Editing an antibody Fv against phosphoribosyl-ATP pyrophosphatase

The target is phosphoribosyl-ATP pyrophosphatase from Actinomycetota.

Target sequence, whose residues carry no prefix: MTFEELYNLLEQKKLANPDESNSAMYLALGSSAIGKKVLEEAAESWMAAEFESKENTCAEIAQLLYWTALLAVSANISLEELQNEL

Starting Fv, with heavy (H:) and light (L:) chains each numbered sequentially: VH: QVQLVQSGAEVKKPGASVKVSCRASGYSITDNPLSWVRQAPGQGLEWMGWIYAESGKSDYSQKLQGRVTMTTDTSTNTVYMELRTLQSDDTAVYYCARDDSVEDVLSGLRGRGVWGQGTTVTVSS VL: DVVMTQSPLSLPVTLGQPASISCRSSQSLVEGFGMRLLNWFQQGPGQSPRRLIYKASRRASGVPDRFSGSGSGTDFTLKISRVEAEDVGVYYCMQTAYMPRTFGGGTKVEIK

In silico complex, binder last:
Amino acid sequence: MTFEELYNLLEQKKLANPDESNSAMYLALGSSAIGKKVLEEAAESWMAAEFESKENTCAEIAQLLYWTALLAVSANISLEELQNEL
Amino acid sequence: QVQLVQSGAEVKKPGASVKVSCRASGYSITDNPLSWVRQAPGQGLEWMGWIYAESGKSDYSQKLQGRVTMTTDTSTNTVYMELRTLQSDDTAVYYCARDDSVEDVLSGLRGRGVWGQGTTVTVSS
Amino acid sequence: DVVMTQSPLSLPVTLGQPASISCRSSQSLVEGFGMRLLNWFQQGPGQSPRRLIYKASRRASGVPDRFSGSGSGTDFTLKISRVEAEDVGVYYCMQTAYMPRTFGGGTKVEIK
């Protein structure tokens, strides 16, 4: 799954029933809850980079990308708007 | 140190209500959602629901919908779970539990979560 | 609700021998970029549950390396490479991919 494919999927979950997935539930909770998950996953990524395998670090960074995408979707940022800052 | 301390054991009659408290120390209950889990004697674990104190939003298991209410008091850093219309099969140990915070990860306590000591609720005629 | 099925329900083990516990879900627990939303808990006699494994394979802090988790999709396994006396208790898997969160039925590990 590419980042673009993930982003589009998360936008669809914004319209979904909160019970359908963890993503939909967090979107219903809002950006405060999602933002705290971003911070938690950033900490996991840092600790993996310092003390764990390359494979674990890659997995944690991928999960950090997921949570940052979910935060952006919760803030009503389109993928195009986000890409314009890159 | 992060702790969840629950109120003491309760004995109730069928039809009554019970309200169990869970006081947090070492972190703010607004940081993370807090869940309630129960365990009937000799049985497995059953997730009852959770509440996010920051937003006041809660979600309950379908089985308990309409009988359970979770509330918070941020001034005392305490979460409450009220179960109404008690029946004998509500006899259980009730736990409050919280997932990790960013502070847990950074302090080397990652993945552990925090569980209260449990509150025994006995429903008998 | 997502159904979590554990096997075996009872697992008598000789000290120092391996143990293996299976957990199967009625739906995939994979979300996002390979996030495996499956946890393992241990509950010793008379104790509150404690988390052993999160994200299917990550050991919680303080959990001995004789515990390992594996699997993806709908099939997950907890392994204890060499069972010690302190490992007795009931083990539960729990999914967090769907609401409500649901536990498996438990596996009682005991020394025979």
């Amino acid at each position: 799954m590419t980042f673009e494919e993930l982003y589009n999927l998360l936008e669809q979950k914004k319209l979904a029933n909160p019970d359908e997935s963890n993503s939909a539930m967090y979107l219903a909770l809002g950006s405060s809850a999602i933002g705290k998950k971003v911070l938690e996953e950033a900490a996991e990524s840092w600790m993996a980079a310092e003390f764990e395998s390359k494979e674990n670090t890659c997995a944690e960074i991928a999960q950090l990308l997921y949570w940052t995408a979910l935060l952006a979707v919760s803030a009503n940022i389109s993928l195009e708007e986000l890409q314009n800052e890159l | 140190q992060v702790q969840l301390v629950q109120s003491g054991a309760e004995v109730k009659k069928p039809g009554a209500s019970v309200k169990v408290s869970c006081r947090a120390s070492g972190y703010s209950i607004t940081d993370n959602p807090l869940s309630w889990v129960r365990q009937a004697p000799g049985q497995g674990l059953e997730w009852m629901g959770w509440i996010y104190a920051e937003s006041g939003k809660s979600d309950y298991s379908q089985k308990l919908q309409g009988r359970v209410t979770m509330t918070t008091d941020t001034s005392t850093n305490t979460v409450y779970m009220e179960l109404r219309t008690l029946q004998s099969d509500d006899t259980a140990v009730y736990y409050c539990a919280r997932d990790d915070s960013v502070e847990d990860v950074l302090s080397g306590l990652r993945g552990r979560g925090v569980w209260g000591q449990g509150t025994t609720v006995t429903v008998s005629s | 609700d997502v159904v979590m099925t554990q096997s075996p329900l009872s697992l008598p083990v000789t000290l120092g021998q391996p143990a293996s516990i299976s957990c199967r879900s009625s739906q995939s627990l994979v979300e996002g970029f390979g996030m495996r939303l499956l946890n393992w808990f241990q509950q010793g006699p008379g104790q509150s549950p404690r988390r052993l494994i999160y994200k299917a394979s990550r050991r919680a802090s303080g959990v001995p390396d004789r515990f390992s988790g594996s699997g993806s999709g709908t099939d997950f396994t907890l392994k204890i490479s060499r069972v010690e006396a302190e490992d007795v208790g009931v083990y539960y898997c729990m999914q967090t991919a769907y609401m409500p969160r649901t536990f498996g039925g438990g596996t009682k590990v005991e020394i025979k």

Nothing here has been measured, and every structure and outcome is a computed prediction.

If we make L:E31L, do we lose predicted affinity?

Result: Yes, predicted affinity falls. In CDR-L1, L:E31 rests against N22 and S23 and hydrogen bonds to the side chain and backbone of S23. Leucine cannot form those bonds and finds no lasting contact, which probably explains the loss. The starting design remains the template, the best design so far, on which the next round builds.

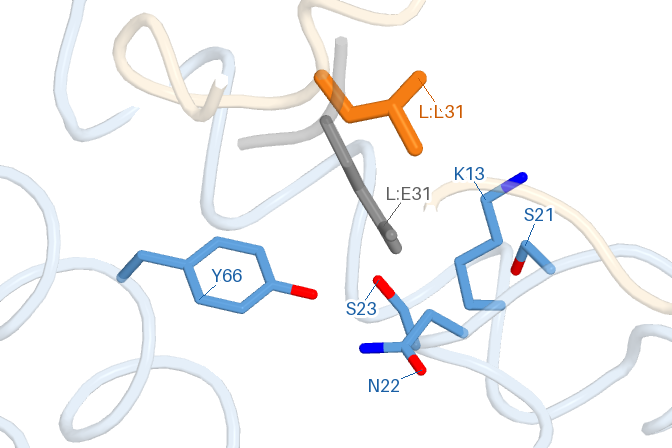
L:E31L, with the old side chain in gray, the new one in orange, and target residues K13, S21, N22, S23 and Y66 in blue. The close-ups each come from a single predicted structure, whose polar contacts are dashed; some don't hold up in repeat predictions, and the text doesn't count them.

How does H:P33I rate as a change to binding?

Result: Beneficial, the prediction says. Proline at this CDR-H1 position has no regular partner on the target, whereas isoleucine reaches Y26. A hydrophobic side chain meeting an aromatic ring is a plausible source of the gain. H:P33I joins the template.

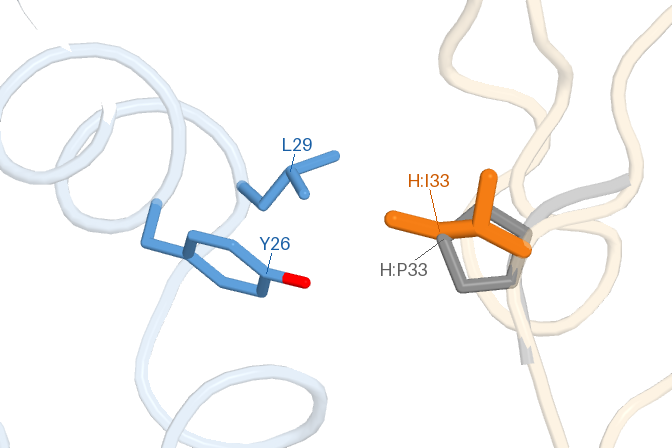
H:P33I beside target residues Y26 and L29.

Could you tell me whether L:K55Y improves affinity?

Result: No, computed affinity drops. L:K55 in CDR-L2 forms salt bridges with E41 and E60 and a hydrogen bond with Q63. Tyrosine only grazes K37, E41 and W67, so this acidic patch seems to need the positive charge. The template keeps lysine.

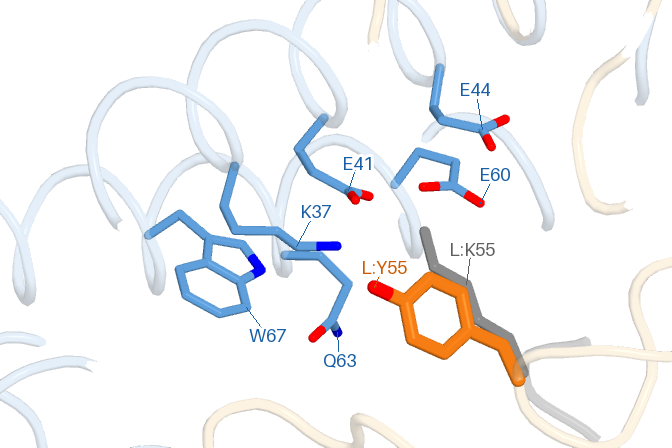
L:K55Y among target residues K37, E41, E44, E60, Q63 and W67.

Is binding better after H:V102L, or not?

Result: Not better; predicted binding is about unchanged. H:V102 in CDR-H3 lies against L39 and E40, while leucine keeps only L39. The longer side chain finds no new partner, and the edit is not kept.

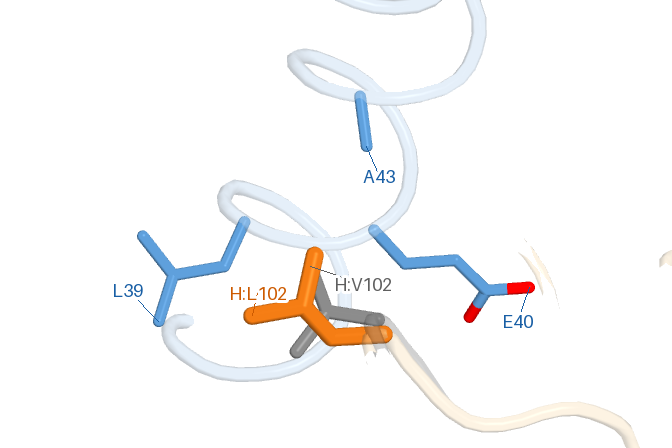
H:V102L with target residues L39, E40 and A43.

If we make L:Y98L, do we lose affinity?

Result: No, modelled affinity holds. Tyrosine and leucine at this CDR-L3 position both lean on E20, suggesting that the aromatic ring adds little. The template is unchanged.

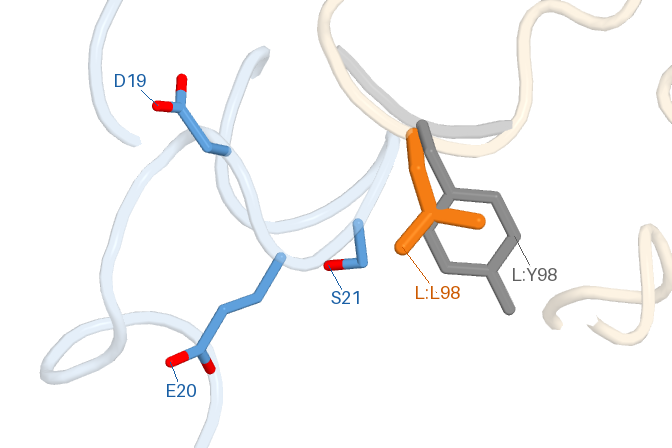
L:Y98L near target residues D19, E20 and S21.

How would you rate H:Y52R/L:Y54F?

Result: Very harmful to predicted binding. H:Y52 in CDR-H2 sits against L29 and A33 and hydrogen bonds to S32 and K36. Arginine retains only the A33 contact and brings its positive charge close to K36. In the framework, L:Y54F removes the hydroxyl that bonds to E44. This round cannot divide the blame, and both edits are dropped.

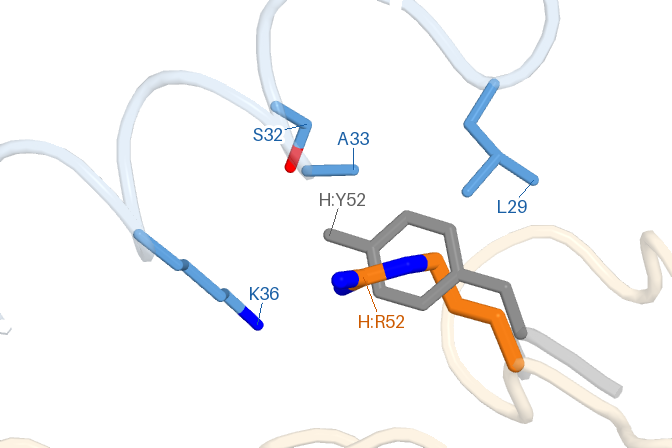
H:Y52R with target residues L29, S32, A33 and K36.

Can you say whether H:S58T/H:E103S improves affinity?

Result: No, expected affinity is steady. Neither H:S58 in CDR-H2 nor H:E103 in CDR-H3 has a lasting contact with the target, and nor do their replacements. The template stays as it is.

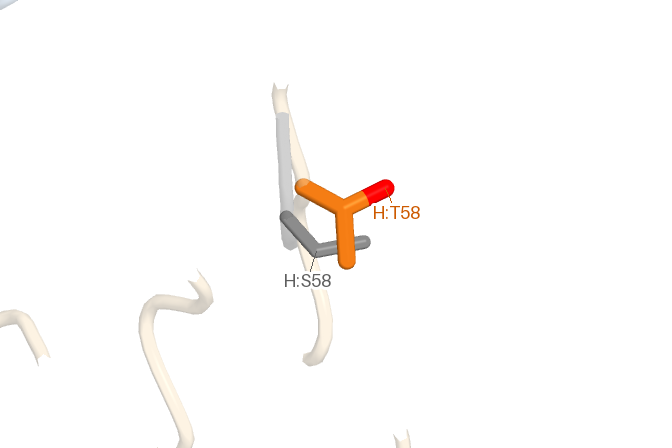
H:S58T, with no target residue near enough to show.

Is binding better after H:Y52K, or not?

Result: It is predicted to be far worse. Lysine touches A33 but gives up L29 and the hydrogen bonds to S32 and K36. With no second edit involved, the damage belongs to this position, which appears to suit tyrosine's ring and hydroxyl much better than a flexible, positive side chain. Tyrosine stays.

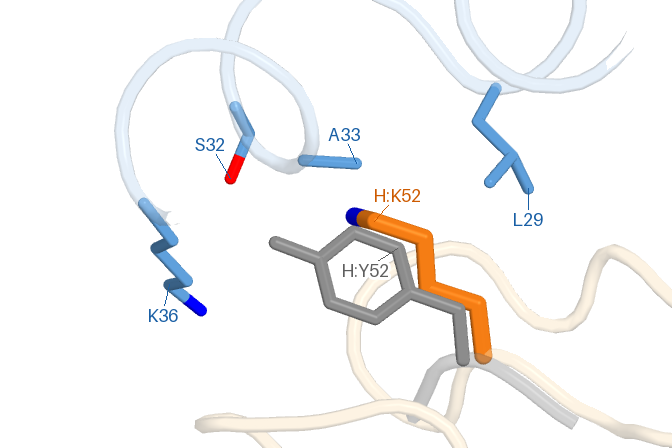
H:Y52K facing target residues L29, S32, A33 and K36.

If we make H:Y52W/L:K55T, do we lose affinity?

Result: Yes, computed affinity falls. Tryptophan covers L29, A33 and K36 but lacks tyrosine's hydrogen bonds, and K36 also loses its bonds to H:T30 and H:E54. Threonine surrenders the salt bridges to E41 and E60 and only brushes Q63. Either edit could contribute, and neither is kept.

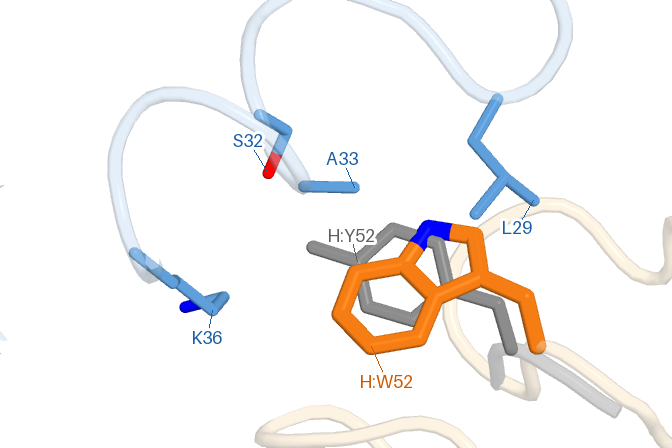
H:Y52W against target residues L29, S32, A33 and K36.

How does L:T96S rate?

Result: Neutral, by the prediction. Threonine and serine at this CDR-L3 position both just skim N22, so removing a methyl group changes little. The template keeps threonine.

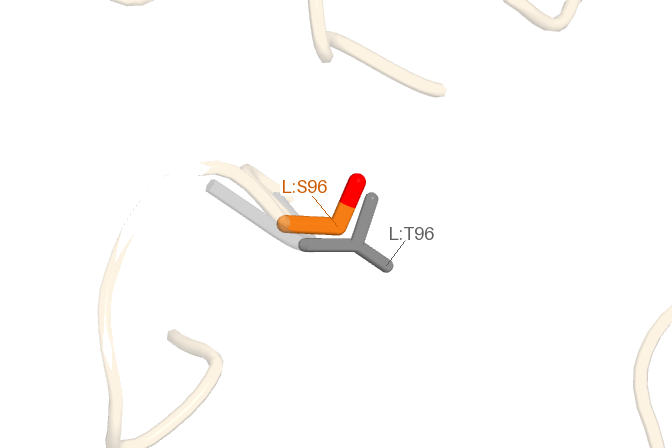
L:T96S, with no target residue close enough to appear.

Could you tell me whether L:Y98S improves affinity?

Result: Yes, predicted affinity improves. Serine trades tyrosine's contact with E20 for a hydrogen bond to the backbone of D19, and L:E31 settles against S21. Since leucine makes no difference here, the gain may come from a small polar side chain fitting closer to this target loop. L:Y98S joins the template.

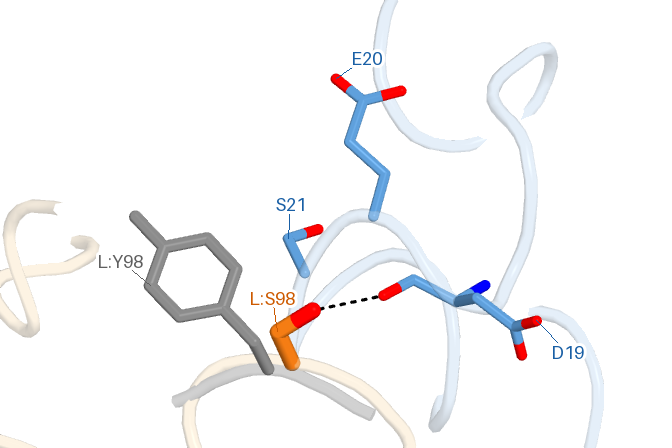
L:Y98S beside target residues D19, E20 and S21.

Is binding better after L:E31W, or not?

Result: Modelled binding is much worse. In the template, L:E31 hydrogen bonds to S21 and S23 and to the backbone of N22 and S23. Tryptophan lies against K13, S21 and S23 but makes none of those bonds, and the bond from L:S98 to D19 also goes. Taken with leucine's result, this suggests that hydrophobic bulk cannot replace the carboxylate. Glutamate stays.

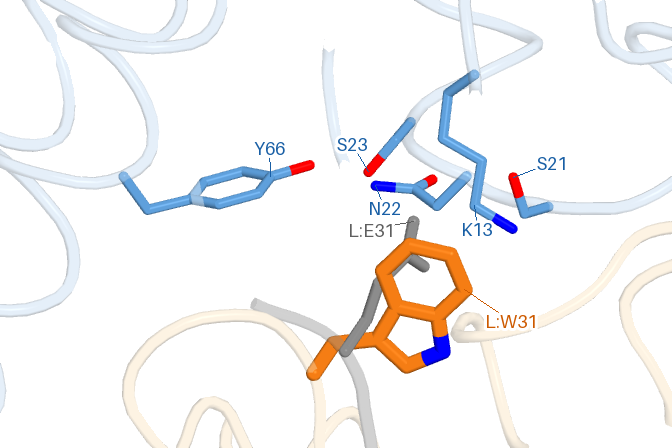
L:E31W among target residues K13, S21, N22, S23 and Y66.

If we make H:S58T/L:A97Y, do we lose affinity?

Result: No, we are predicted to gain it. Tyrosine in CDR-L3 preserves alanine's backbone hydrogen bond with N22 and adds contact with S21. L:E31 shifts its packing from S21 to Y66, and L:S98 loses its bond to D19. H:T58 still has no regular target contact, so tyrosine is the likelier contributor, though it is not tested alone. Both edits join the template.

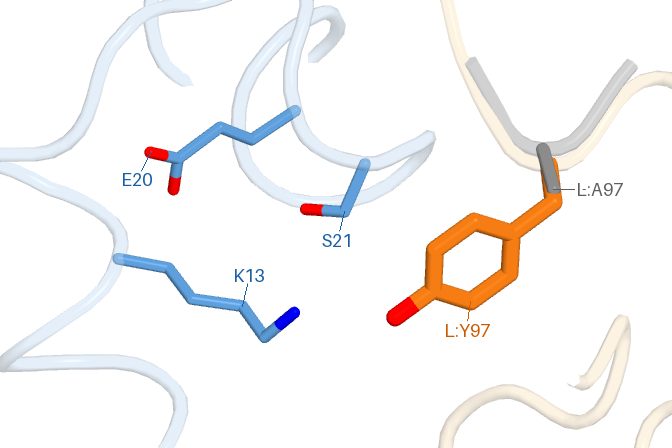
L:A97Y with target residues K13, E20 and S21.

How would you rate H:D100Y?

Result: Neutral for computed binding. H:D100 in CDR-H3 sits near the similarly charged E40 and E44. Tyrosine removes that apparent repulsion and hydrogen bonds to E44, so the contacts do not explain the lack of gain. The edit is not kept.

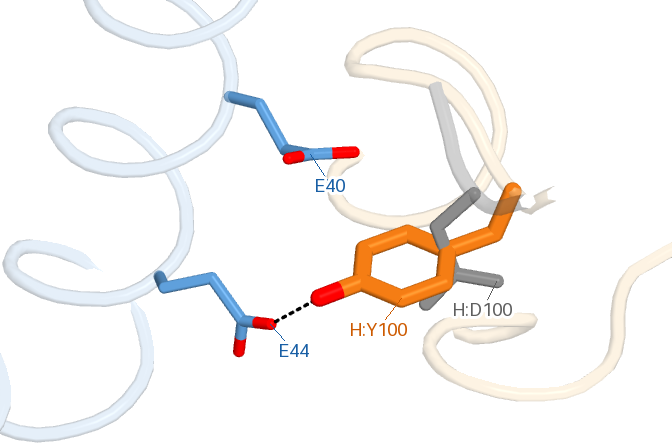
H:D100Y near target residues E40 and E44.

Can you say whether L:Y54R/L:Y97W improves affinity?

Result: No, predicted affinity drops. Arginine replaces the hydrogen bond to E44 with a salt bridge, and tryptophan keeps the contacts with S21 and N22. However, L:E31 loses its contact with Y66 and its bond to the N22 backbone. That disturbance may be the cost, but it cannot be assigned to one edit. The template keeps both tyrosines.

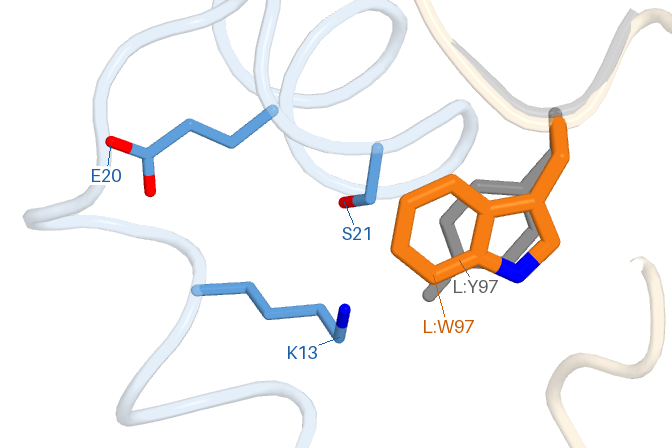
L:Y97W beside target residues K13, E20 and S21.

Is binding better after H:T30D, or not?

Result: Not better; expected binding is about the same. This CDR-H1 position bonds to K36 through its backbone, which aspartate does just as threonine does. The template is unchanged.

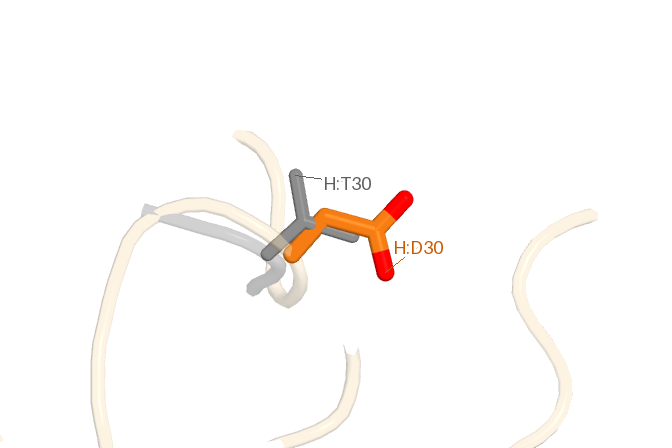
H:T30D, with no target residue within drawing range.

If we make H:L106W, do we lose affinity?

Result: No, modelled affinity is kept. H:L106 in CDR-H3 nestles against A43 and W46, and tryptophan also reaches M47. The added contact brings no clear benefit, so leucine stays.

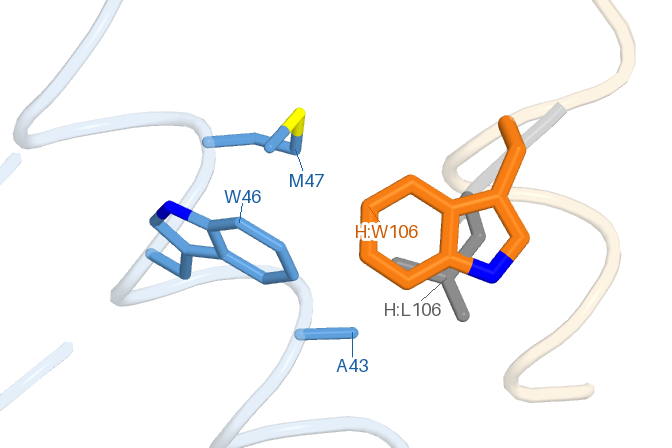
H:L106W with target residues A43, W46 and M47.

The best design carries H:P33I/H:S58T/L:A97Y/L:Y98S. It is predicted to bind far better than the start, and its interface is modelled with confidence.

Final sequence: VH: QVQLVQSGAEVKKPGASVKVSCRASGYSITDNILSWVRQAPGQGLEWMGWIYAESGKTDYSQKLQGRVTMTTDTSTNTVYMELRTLQSDDTAVYYCARDDSVEDVLSGLRGRGVWGQGTTVTVSS VL: DVVMTQSPLSLPVTLGQPASISCRSSQSLVEGFGMRLLNWFQQGPGQSPRRLIYKASRRASGVPDRFSGSGSGTDFTLKISRVEAEDVGVYYCMQTYSMPRTFGGGTKVEIK

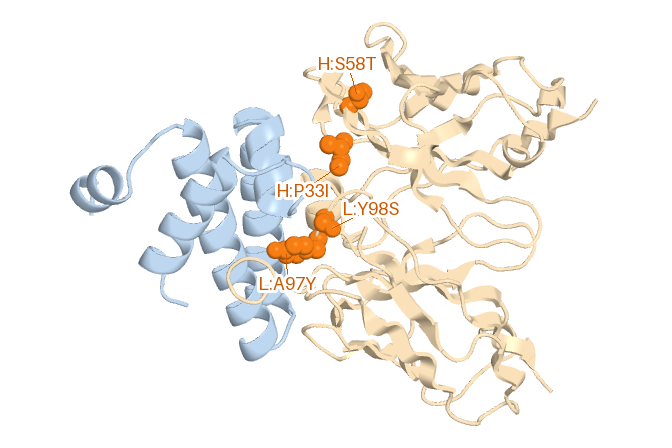
The whole final complex, with the target in pale blue, the binder in pale orange and the side chains that differ from the start as orange spheres.

The predictions favor keeping three side chains above all. Glutamate at L:31 hydrogen bonds to N22 and S23 and, in the final design, pairs with K13. Tyrosine at H:52 combines contact with L29 and A33 with hydrogen bonds to S32 and K36. Lysine at L:55 supplies positive charge to E41 and E60. Around them, L:F33 lies in a largely hydrophobic patch including F3, L6 and L65, and L:R58 pairs with E44, E52 and E60, though no round tests either.

The predicted gains come at positions that start with little side-chain contact. They favor hydrophobic isoleucine at H:33, small polar serine at L:98, and tyrosine at L:97 together with threonine at H:58. The contacts first made by H:I33 and L:S98 do not persist in the final model, so the reasons for those gains remain tentative.

The predictions disfavor hydrophobic replacements at L:31, positive charge at H:52 and loss of the charge at L:55. They offer no clear reward for extra bulk at H:102 or H:106. On this target, they favor preserving the key hydrogen bonds and salt bridges while refining the side chains around them.